Scientist: The target is a transcriptional repressor from Synergistota, or possibly one domain of it: MSALDRLFTERGVRPTPLRREVLALLYEADRPLTWKEAFARLSPSGVNKVSLYRTFSLLEEKGLVHKVLGADGAWHYCAHPLERPGCPGNHAHFLCLQCGRMTCLVEQAIPTVDLPEGYAVEGKQLLAYGRCPSCSETQG

The starting binder is a nanobody: DVQLQASGGGSVQAGGSLRLSCVASQNLTSFYFMGWYRQVPGSQRERVALIPGDIEFIAGSVEGRFTISRDNAKNSIYLQMNNLKPEDSAVYYCRAQRNGDYWGQGTQVTVSS

Predicted starting complex, target first:
């Protein structure tokens, strides 16, 4: 059993070719991807939209992937970091409104949120948005 | 600046083995991931293996035959290729990612039947 398959099993995930491919894709894509971007890269292999969406949902539920809601209304997904500081889900992100790419701001930790009694926090995120350097150069 | 030097390619009969090496000019722990890719003329490069952290990802087409490993003390990653088949013939490239892509020059693997 490979180390990847052991990781899946430890997280309660049955290893499948699609699940391995999605996790590999997210690791090699140095930035968060939307399911649409991932689908475009995987569609030549015959994956359907429903299967891909369910795979993202499962991997996120089991802690192998995390998601960030962009100001564009789309979820962006990152693989959970394994060894290096990366995209642990508890840092700021930047969304370029022109090209739609999201960047992890790994050194910008999200502040602690103190809530009134009775509230249960299930997640938090900090998103900046605007133009990335590439889009700023082309627009002058 | 990051430089990657790939070596270990060559010609081998089907069923044989080869071990590819990629030496980096910097500590491996500074990269988000490293990996091996291969390319046949007229095709796009395809992922063969990745090694982010201690977890290896092996492409399905070579699963059970290829293994990726790293040696931080030697700034090197390796691809052990066993039970080689003619369809494994390609130029093999190592890759490292840190705020940009770095690629080795490639090493040719030729498997004859």
């Amino acid at each position: 059993m490979s180390a990847l398959d052991r990781l899946f099993t430890e997280r309660g995930v049955r290893p499948t070719p699609l699940r391995r491919e999605v996790l590999a894709l997210l690791y090699e894509a140095d930035r968060p991807l939307t399911w649409k971007e991932a689908f475009a890269r995987l569609s030549p292999s015959g994956v359907n939209k429903v299967s891909l969406y369910r795979t993202f949902s499962l991997l996120e539920e089991k802690g192998l992937v995390h998601k960030v809601l962009g100001a564009d209304g789309a979820w962006h997904y990152c693989a959970h970091p394994l060894e290096r500081p990366g995209c642990p889900g508890n840092h700021a992100h930047f969304l370029c409104l022109q090209c739609g790419r999201m960047t992890c701001l790994v050194e910008q930790a999200i502040p602690t949120v103190d809530l009134p009694e009775g509230y249960a926090v299930e997640g938090k995120q900090l998103l900046a948005y605007g133009r990335c350097p590439s889009c700023s150069e082309t627009q002058g | 600046d990051v430089q990657l030097q790939a070596s270990g390619g060559g010609s081998v009969q089907a069923g044989g083995s080869l071990r590819l090496s990629c030496v980096a000019s910097q500590n491996l722990t500074s990269f988000y991931f490293m990996g091996w890719y291969r390319q046949v003329p007229g095709s796009q490069r395809e992922r063969v293996a990745l090694i982010p952290g201690d977890i290896e990802f092996i492409a399905g087409s070579v699963e059970g035959r290829f293994t990726i490993s790293r040696d931080n003390a030697k700034n090197s990653i390796y691809l052990q290729m066993n039970n080689l088949k003619p369809e494994d013939s390609a130029v093999y490239y190592c890759r490292a990612q840190r705020n940009g892509d770095y690629w080795g020059q490639g090493t040719q693997v030729t498997v004859s039947s």

Where do they meet?

Colleague: At a mostly helical site. With each chain numbered sequentially, rather than by an antibody scheme, the target offers a hydrophobic patch of Ala3, Leu4, Leu7, Leu23, Ala24, Tyr27 and the loop residue Leu82, alongside charged Arg20, Glu21, Glu28 and Asp30. The binder's CDR2 lies against the patch, while its framework Arg47 forms salt bridges with target Glu21 and Glu28, and its Tyr37 hydrogen-bonds to Glu28. All structures and binding outcomes here are computational estimates, and none has been measured.

Scientist: Binder Pro52 in CDR2 rests against target Tyr27 and Leu82, while neighboring Gly53 has no stable contact. What does Pro52Met/Gly53Asn do?

Colleague: It is computed to be unfavorable, and the binder cannot be placed reliably. Both mutations add bulk, which may crowd the loop, though their effects can't be separated.

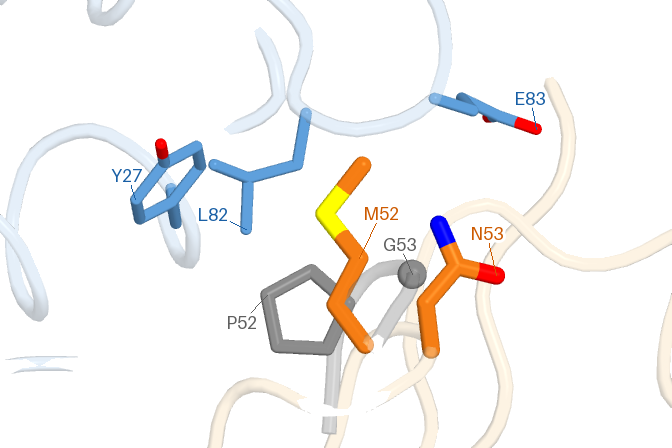
Pro52Met/Gly53Asn is shown with old side chains in gray, new ones in orange, and target Tyr27, Leu82 and Glu83 in blue. Throughout, dashed lines are the polar contacts of just the one model drawn; the text counts only contacts that most of the models share.

Scientist: Also in CDR2, Ile55 touches target Ala3, Leu4 and Leu82. How about Ile55Tyr?

Colleague: That is expected to hurt. No dependable complex emerges, so I can only infer that the broad phenol ring fits this patch less well than an aliphatic side chain.

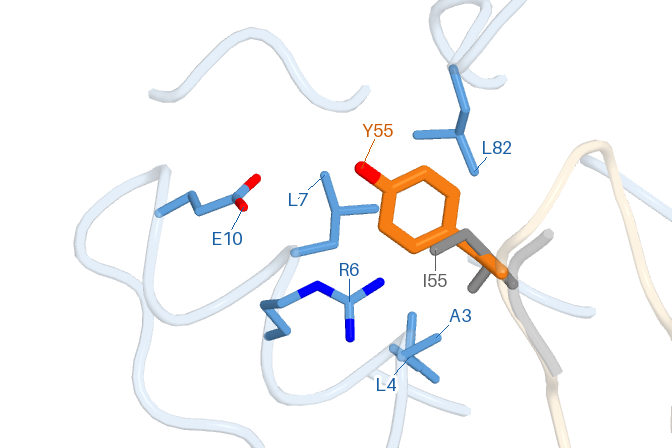
Ile55Tyr is shown near target Ala3, Leu4, Leu7 and Leu82.

Scientist: Phe57His changes the CDR2 ring lying against target Leu4, Leu23, Ala24 and Tyr27. What happens?

Colleague: The predicted effect is negative, and the binding geometry becomes uncertain. Histidine is smaller and more polar, so it probably covers these nonpolar residues less effectively.

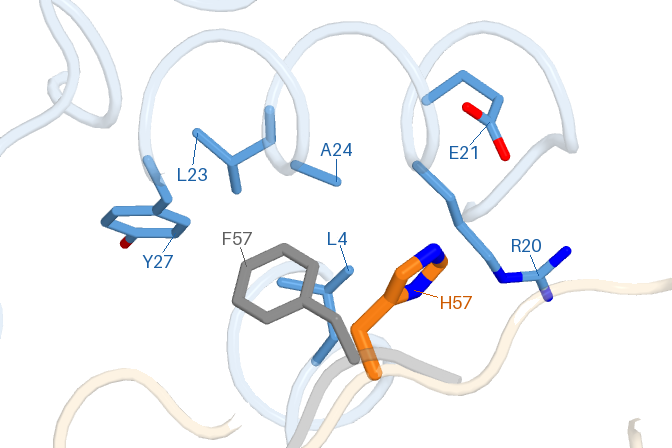
Phe57His appears with target Leu4, Leu23, Ala24 and Tyr27.

Scientist: And Phe33Asn/Arg95Phe? Phe33 in CDR1 contacts target Tyr27 and Glu28, and Arg95 in CDR3 grazes that glutamate.

Colleague: The pair is expected to reduce affinity, so the starting design remains the parent sequence. There is no trustworthy arrangement to inspect, but losing either a ring beside target Tyr27 or a positive charge near Glu28 could contribute.

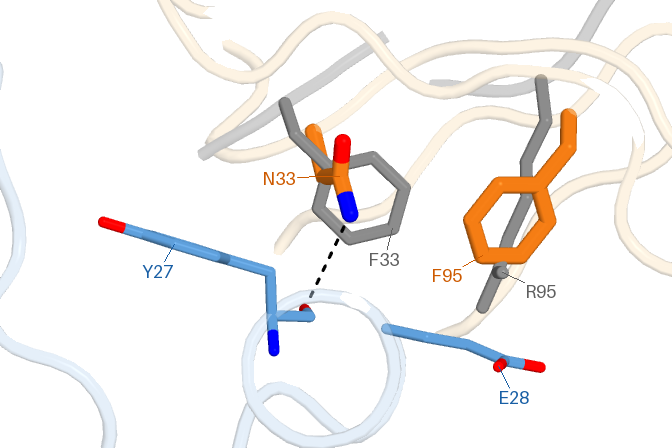
Phe33Asn/Arg95Phe is drawn beside target Tyr27 and Glu28.

Scientist: Tyr32 in CDR1 makes no consistent contact with the target. Does Tyr32Asn matter?

Colleague: It is expected to help, and this variant becomes the parent sequence. Asn32 has no lasting contact either, although binder Leu50 now reaches target Ala24. The effect may be indirect, since the contacts don't really explain it.

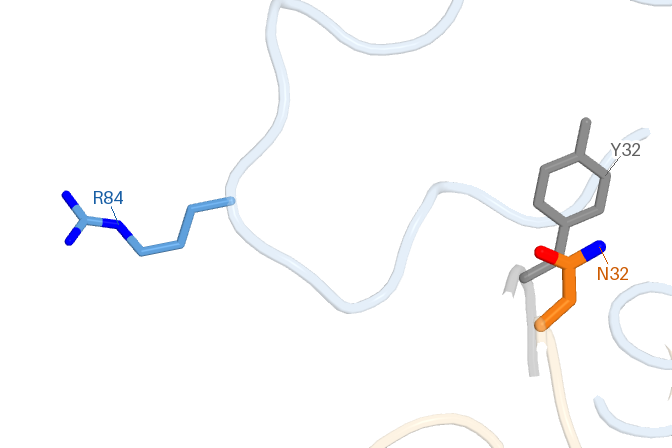
Tyr32Asn is shown with target Arg84.

Scientist: In CDR2, Leu50 now touches target Ala24 and Glu28, and Pro52 still meets target Tyr27 and Leu82. What about Leu50Met/Pro52Ala?

Colleague: The predicted effect is strongly positive, and both mutations are carried forward. Met50 keeps the same partners, Ala52 only brushes target Tyr27 and Pro81, and binder Ile55 loses target Leu82. A flexible methionine and a small replacement for rigid proline may let the loop settle more comfortably, but neither can be credited alone.

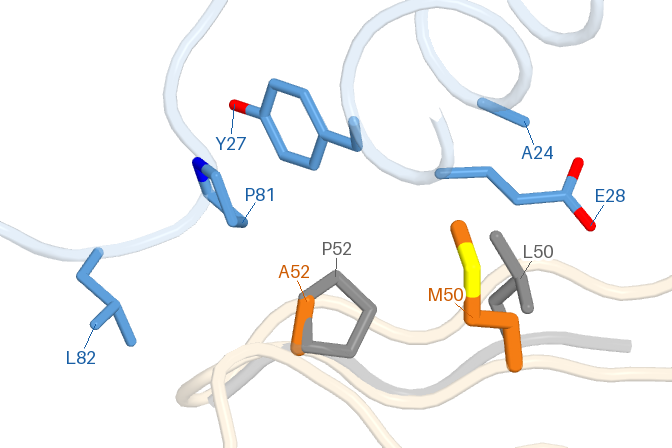
Leu50Met/Pro52Ala is shown among target Ala24, Tyr27, Glu28, Pro81 and Leu82.

Scientist: Binder Ile55 now contacts target Ala3, Leu4 and Tyr27, while Gln97 in CDR3 leans on target Asp30. How does Ile55Leu/Gln97Phe fare?

Colleague: It is expected to enhance affinity and becomes the parent sequence. Leu55 keeps those partners and adds target Leu7 and Leu82, Phe97 stays against Asp30, and binder Glu63 gains a salt bridge to target Arg20. Leucine branches farther from the backbone and may fill the patch better, though Phe97 could contribute too.

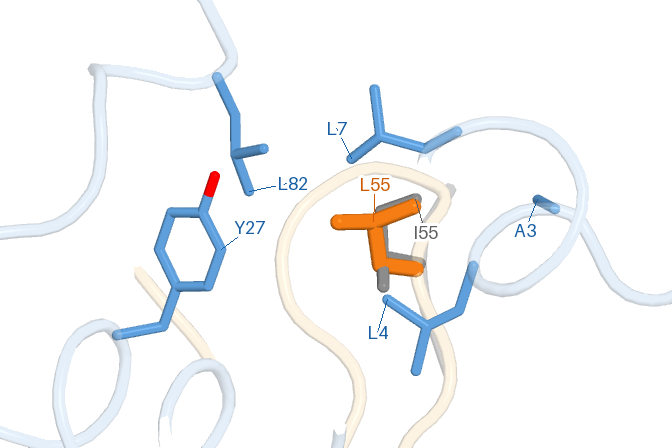
Ile55Leu is shown with target Ala3, Leu4, Leu7, Tyr27 and Leu82.

Scientist: Met34Val/Asn99Gly alters CDR1 and CDR3 residues that lack stable target contacts. What is predicted?

Colleague: Essentially no change, so the parent sequence stays. Neither replacement engages the target, which probably explains why.

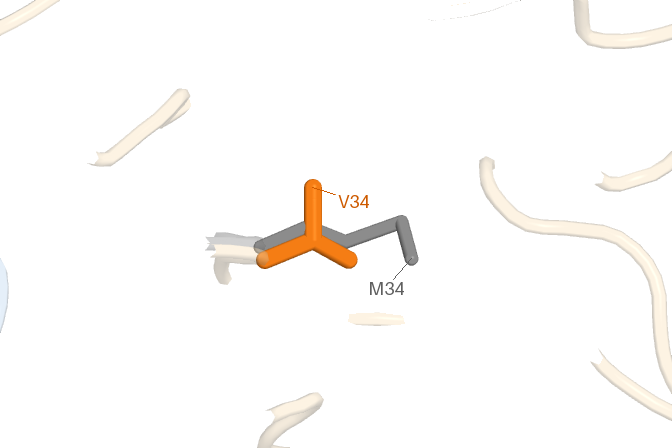
Met34Val is shown, with no target residue close enough to draw.

Scientist: What about Met34Val/Gly100Asn? Gly100 in CDR3 has no regular target partner either.

Colleague: It is computed to be about neutral and isn't kept. Val34 and Asn100 both appear to remain outside the interface.

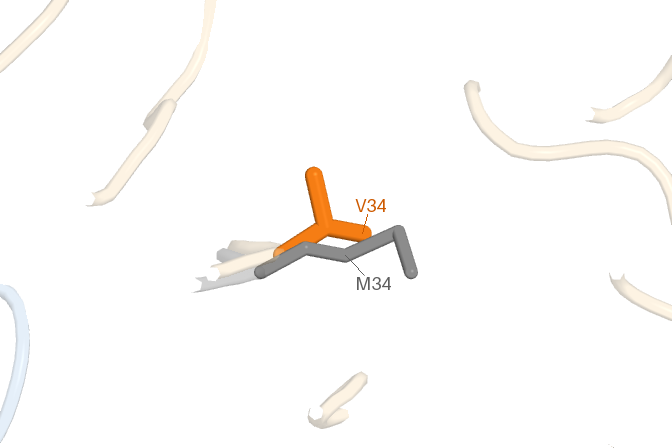
The view of Met34Val has no target residue within range.

Scientist: Back in CDR2, Met50 sits against target Ala24 and Glu28, and Glu56 skims target Leu4. What does Met50Val/Glu56Phe do?

Colleague: It is computed to be strongly unfavorable, with no reliable placement of the binder. Short, branched valine may lack methionine's reach, or the new ring may disturb the loop.

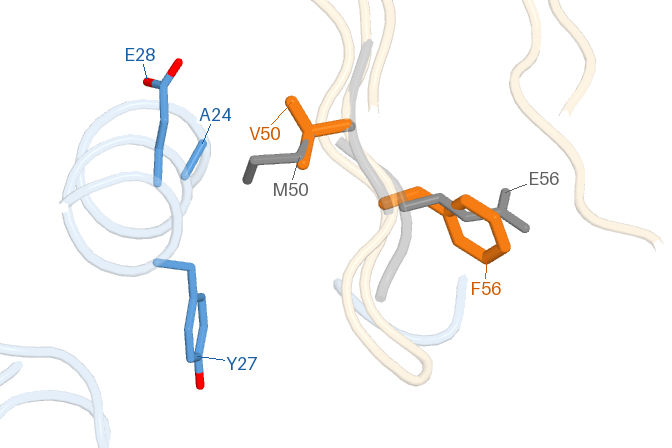
Met50Val/Glu56Phe is overlaid on the parent sequence's pose beside target Ala24, Tyr27 and Glu28.

Scientist: And Met34Val alone, at that CDR1 position without a target partner?

Colleague: Predicted affinity stays about level, and methionine is retained. Valine again makes no stable contact, suggesting that either side chain is tolerated.

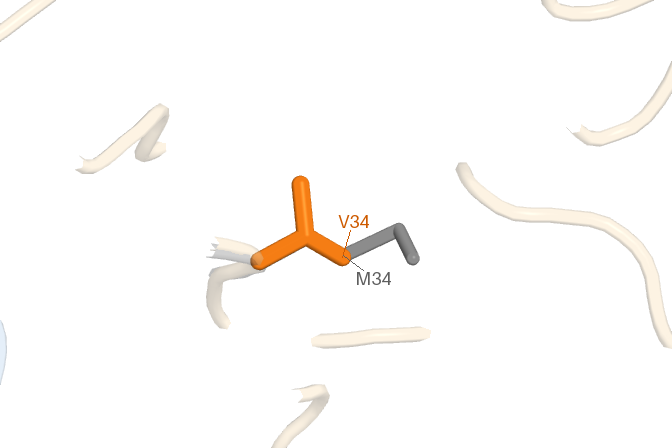
Met34Val appears without any nearby target residue.

Scientist: Glu56Thr/Phe97Leu replaces the binder glutamate grazing target Leu4 and the ring resting on target Asp30. What follows?

Colleague: The predicted effect is negative. Thr56 still grazes Leu4, while Leu97 only lightly meets target Glu28 and Asp30. Binder Met50 gains contact with target Tyr27, but that apparently doesn't compensate. Looser packing at position 97 is a plausible cause, although threonine may share the blame.

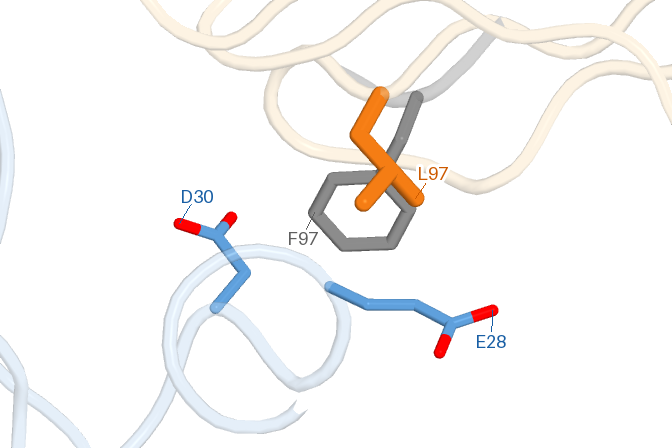
Phe97Leu is shown beside target Glu28 and Asp30.

Scientist: Binder Phe33 currently lies against target Glu28. How about Phe33Lys?

Colleague: The computed result is roughly unchanged, so phenylalanine stays. Lys33 forms a salt bridge with target Asp30, hydrogen-bonds to the Tyr27 backbone, and touches Tyr27 and Leu82. Binder Asn32 also gains a hydrogen bond to target Glu83. However, binder Leu55, Glu63 and Phe97 lose target Leu82, Arg20 and Asp30, respectively, so gains and losses may cancel.

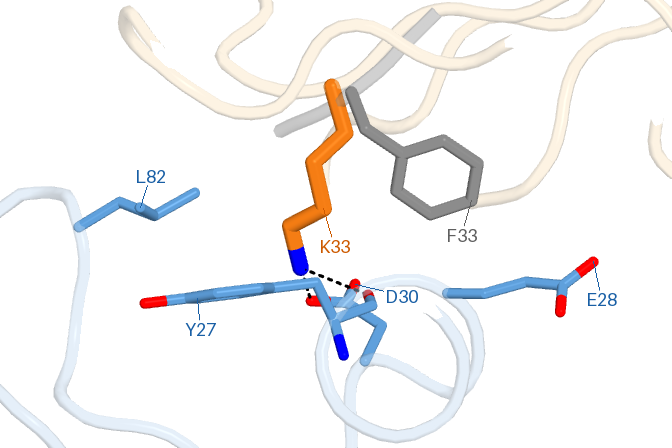
Phe33Lys is drawn with target Tyr27, Glu28, Asp30 and Leu82.

Scientist: Binder Leu55 spans target Ala3, Leu4, Leu7, Tyr27 and Leu82, with neighboring binder Glu56 just reaching Leu4. What about Leu55Tyr/Glu56Gly?

Colleague: That is expected to reduce affinity sharply. Tyr55 loses target Tyr27 but keeps the other partners, Gly56 still skims Leu4, and binder Arg70 gains a salt bridge to target Glu83. These modest shifts don't fully explain the drop. Tyrosine may fit awkwardly, and glycine may loosen the loop.

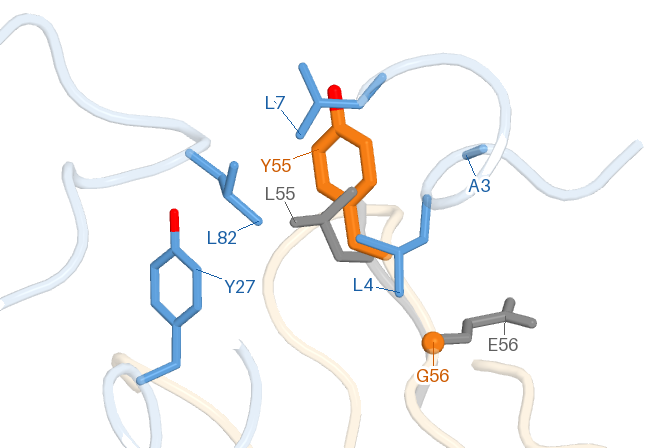
Leu55Tyr/Glu56Gly appears with target Ala3, Leu4, Leu7, Tyr27 and Leu82.

Scientist: Leu55Phe/Phe57Leu swaps that same leucine with the binder ring covering target Leu4, Leu23, Ala24 and Tyr27. How does it compare?

Colleague: It is expected to hurt considerably, and no convincing complex is predicted. The amino acid composition is identical, which suggests that the patch needs a particular shape at each position as well as hydrophobicity.

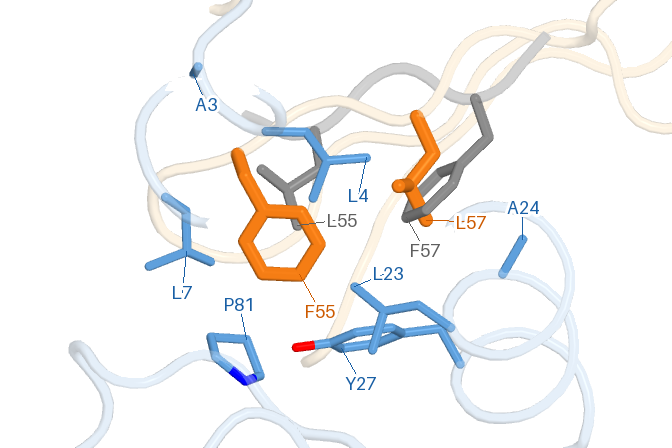
Leu55Phe/Phe57Leu is shown near target Ala3, Leu4, Leu7, Leu23, Ala24 and Tyr27.

Scientist: What does Asn99Gly do alone, given that this CDR3 asparagine has no persistent target contact?

Colleague: The predicted effect is negligible, and it isn't adopted. Gly99 has none either, so the side chain probably contributes little.

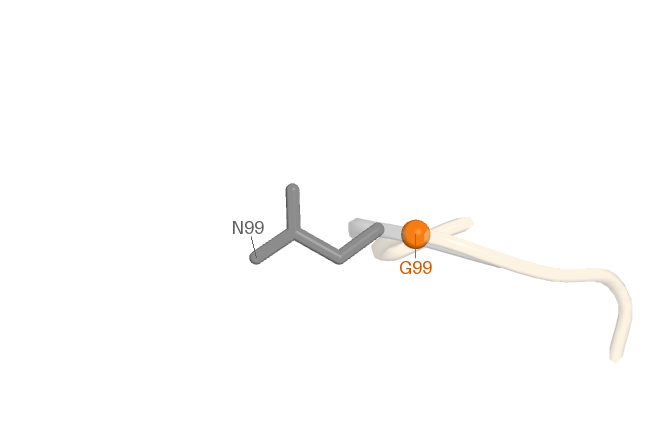
Asn99Gly is shown, with the target too distant to draw.

Scientist: Binder Arg95 now forms a salt bridge with target Glu28, while Leu55 covers the hydrophobic patch. And Leu55Tyr/Arg95Gly?

Colleague: The predicted effect is strongly negative, leaving the binder's position unresolved. Glycine cannot make that salt bridge, and tyrosine may again be too bulky, but their shares are unknown.

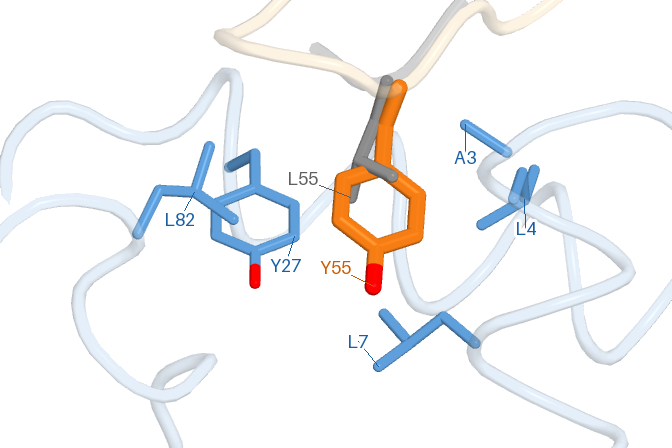
Leu55Tyr is overlaid on the parent sequence's pose near target Ala3, Leu4, Leu7, Tyr27 and Leu82.

Scientist: What about Phe57Ser, where the binder's ring meets target Leu4, Leu23, Ala24 and Tyr27?

Colleague: It is computed to be highly unfavorable, without a credible bound arrangement. Small, polar serine probably leaves that nonpolar surface uncovered, consistent with the histidine variant.

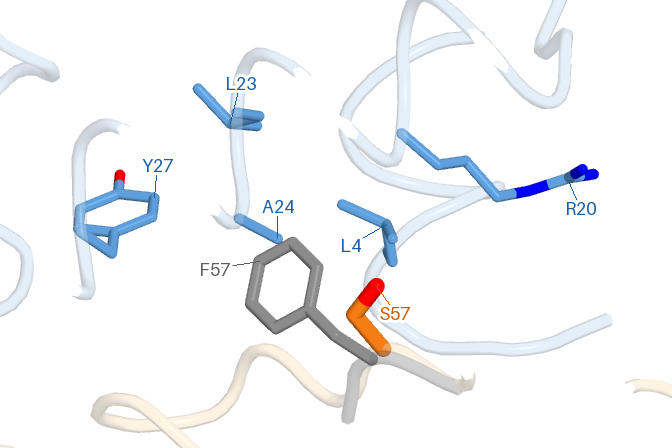
Phe57Ser is superimposed on the parent sequence's pose with target Leu4, Arg20, Leu23, Ala24 and Tyr27.

Scientist: Which design comes out best overall?

Colleague: The one carrying Tyr32Asn/Leu50Met/Pro52Ala/Ile55Leu/Gln97Phe: DVQLQASGGGSVQAGGSLRLSCVASQNLTSFNFMGWYRQVPGSQRERVAMIAGDLEFIAGSVEGRFTISRDNAKNSIYLQMNNLKPEDSAVYYCRAFRNGDYWGQGTQVTVSS

It is computed to be far more favorable than the start, with moderate confidence in its predicted interface.

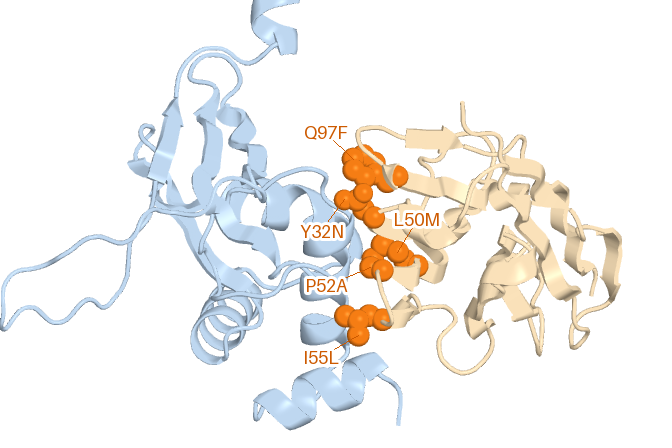
The whole final complex shows the target in pale blue, the binder in pale orange, and side chains that differ from the start as orange spheres.

Scientist: So what does this target want from a binder?

Colleague: The predictions favor a closely fitted, hydrophobic CDR2. That means aliphatic Leu55 against target Ala3, Leu4, Leu7, Tyr27 and Leu82, and aromatic Phe57 over target Leu4, Leu23, Ala24 and Tyr27. Flexible Met50 and small Ala52 are favored as a pair.

Around that core, the models favor complementary polar groups. Target Glu28 is held by binder Tyr37, Arg47 and Arg95, target Glu21 by binder Arg47, and target Arg20 by binder Glu63. Binder Phe97 lies on target Asp30, though its benefit is never isolated. In CDR1, asparagine is preferred to tyrosine at 32 for unclear reasons, and 33 accepts phenylalanine or lysine.

The predictions argue against tyrosine at binder position 55, histidine or serine at 57, and exchanging Leu55 with Phe57. Enlarging 52 and 53, shortening 50 and removing Arg95 also look risky, though that evidence comes from paired mutations. The changes tried at binder positions 34, 99 and 100 are predicted to offer little.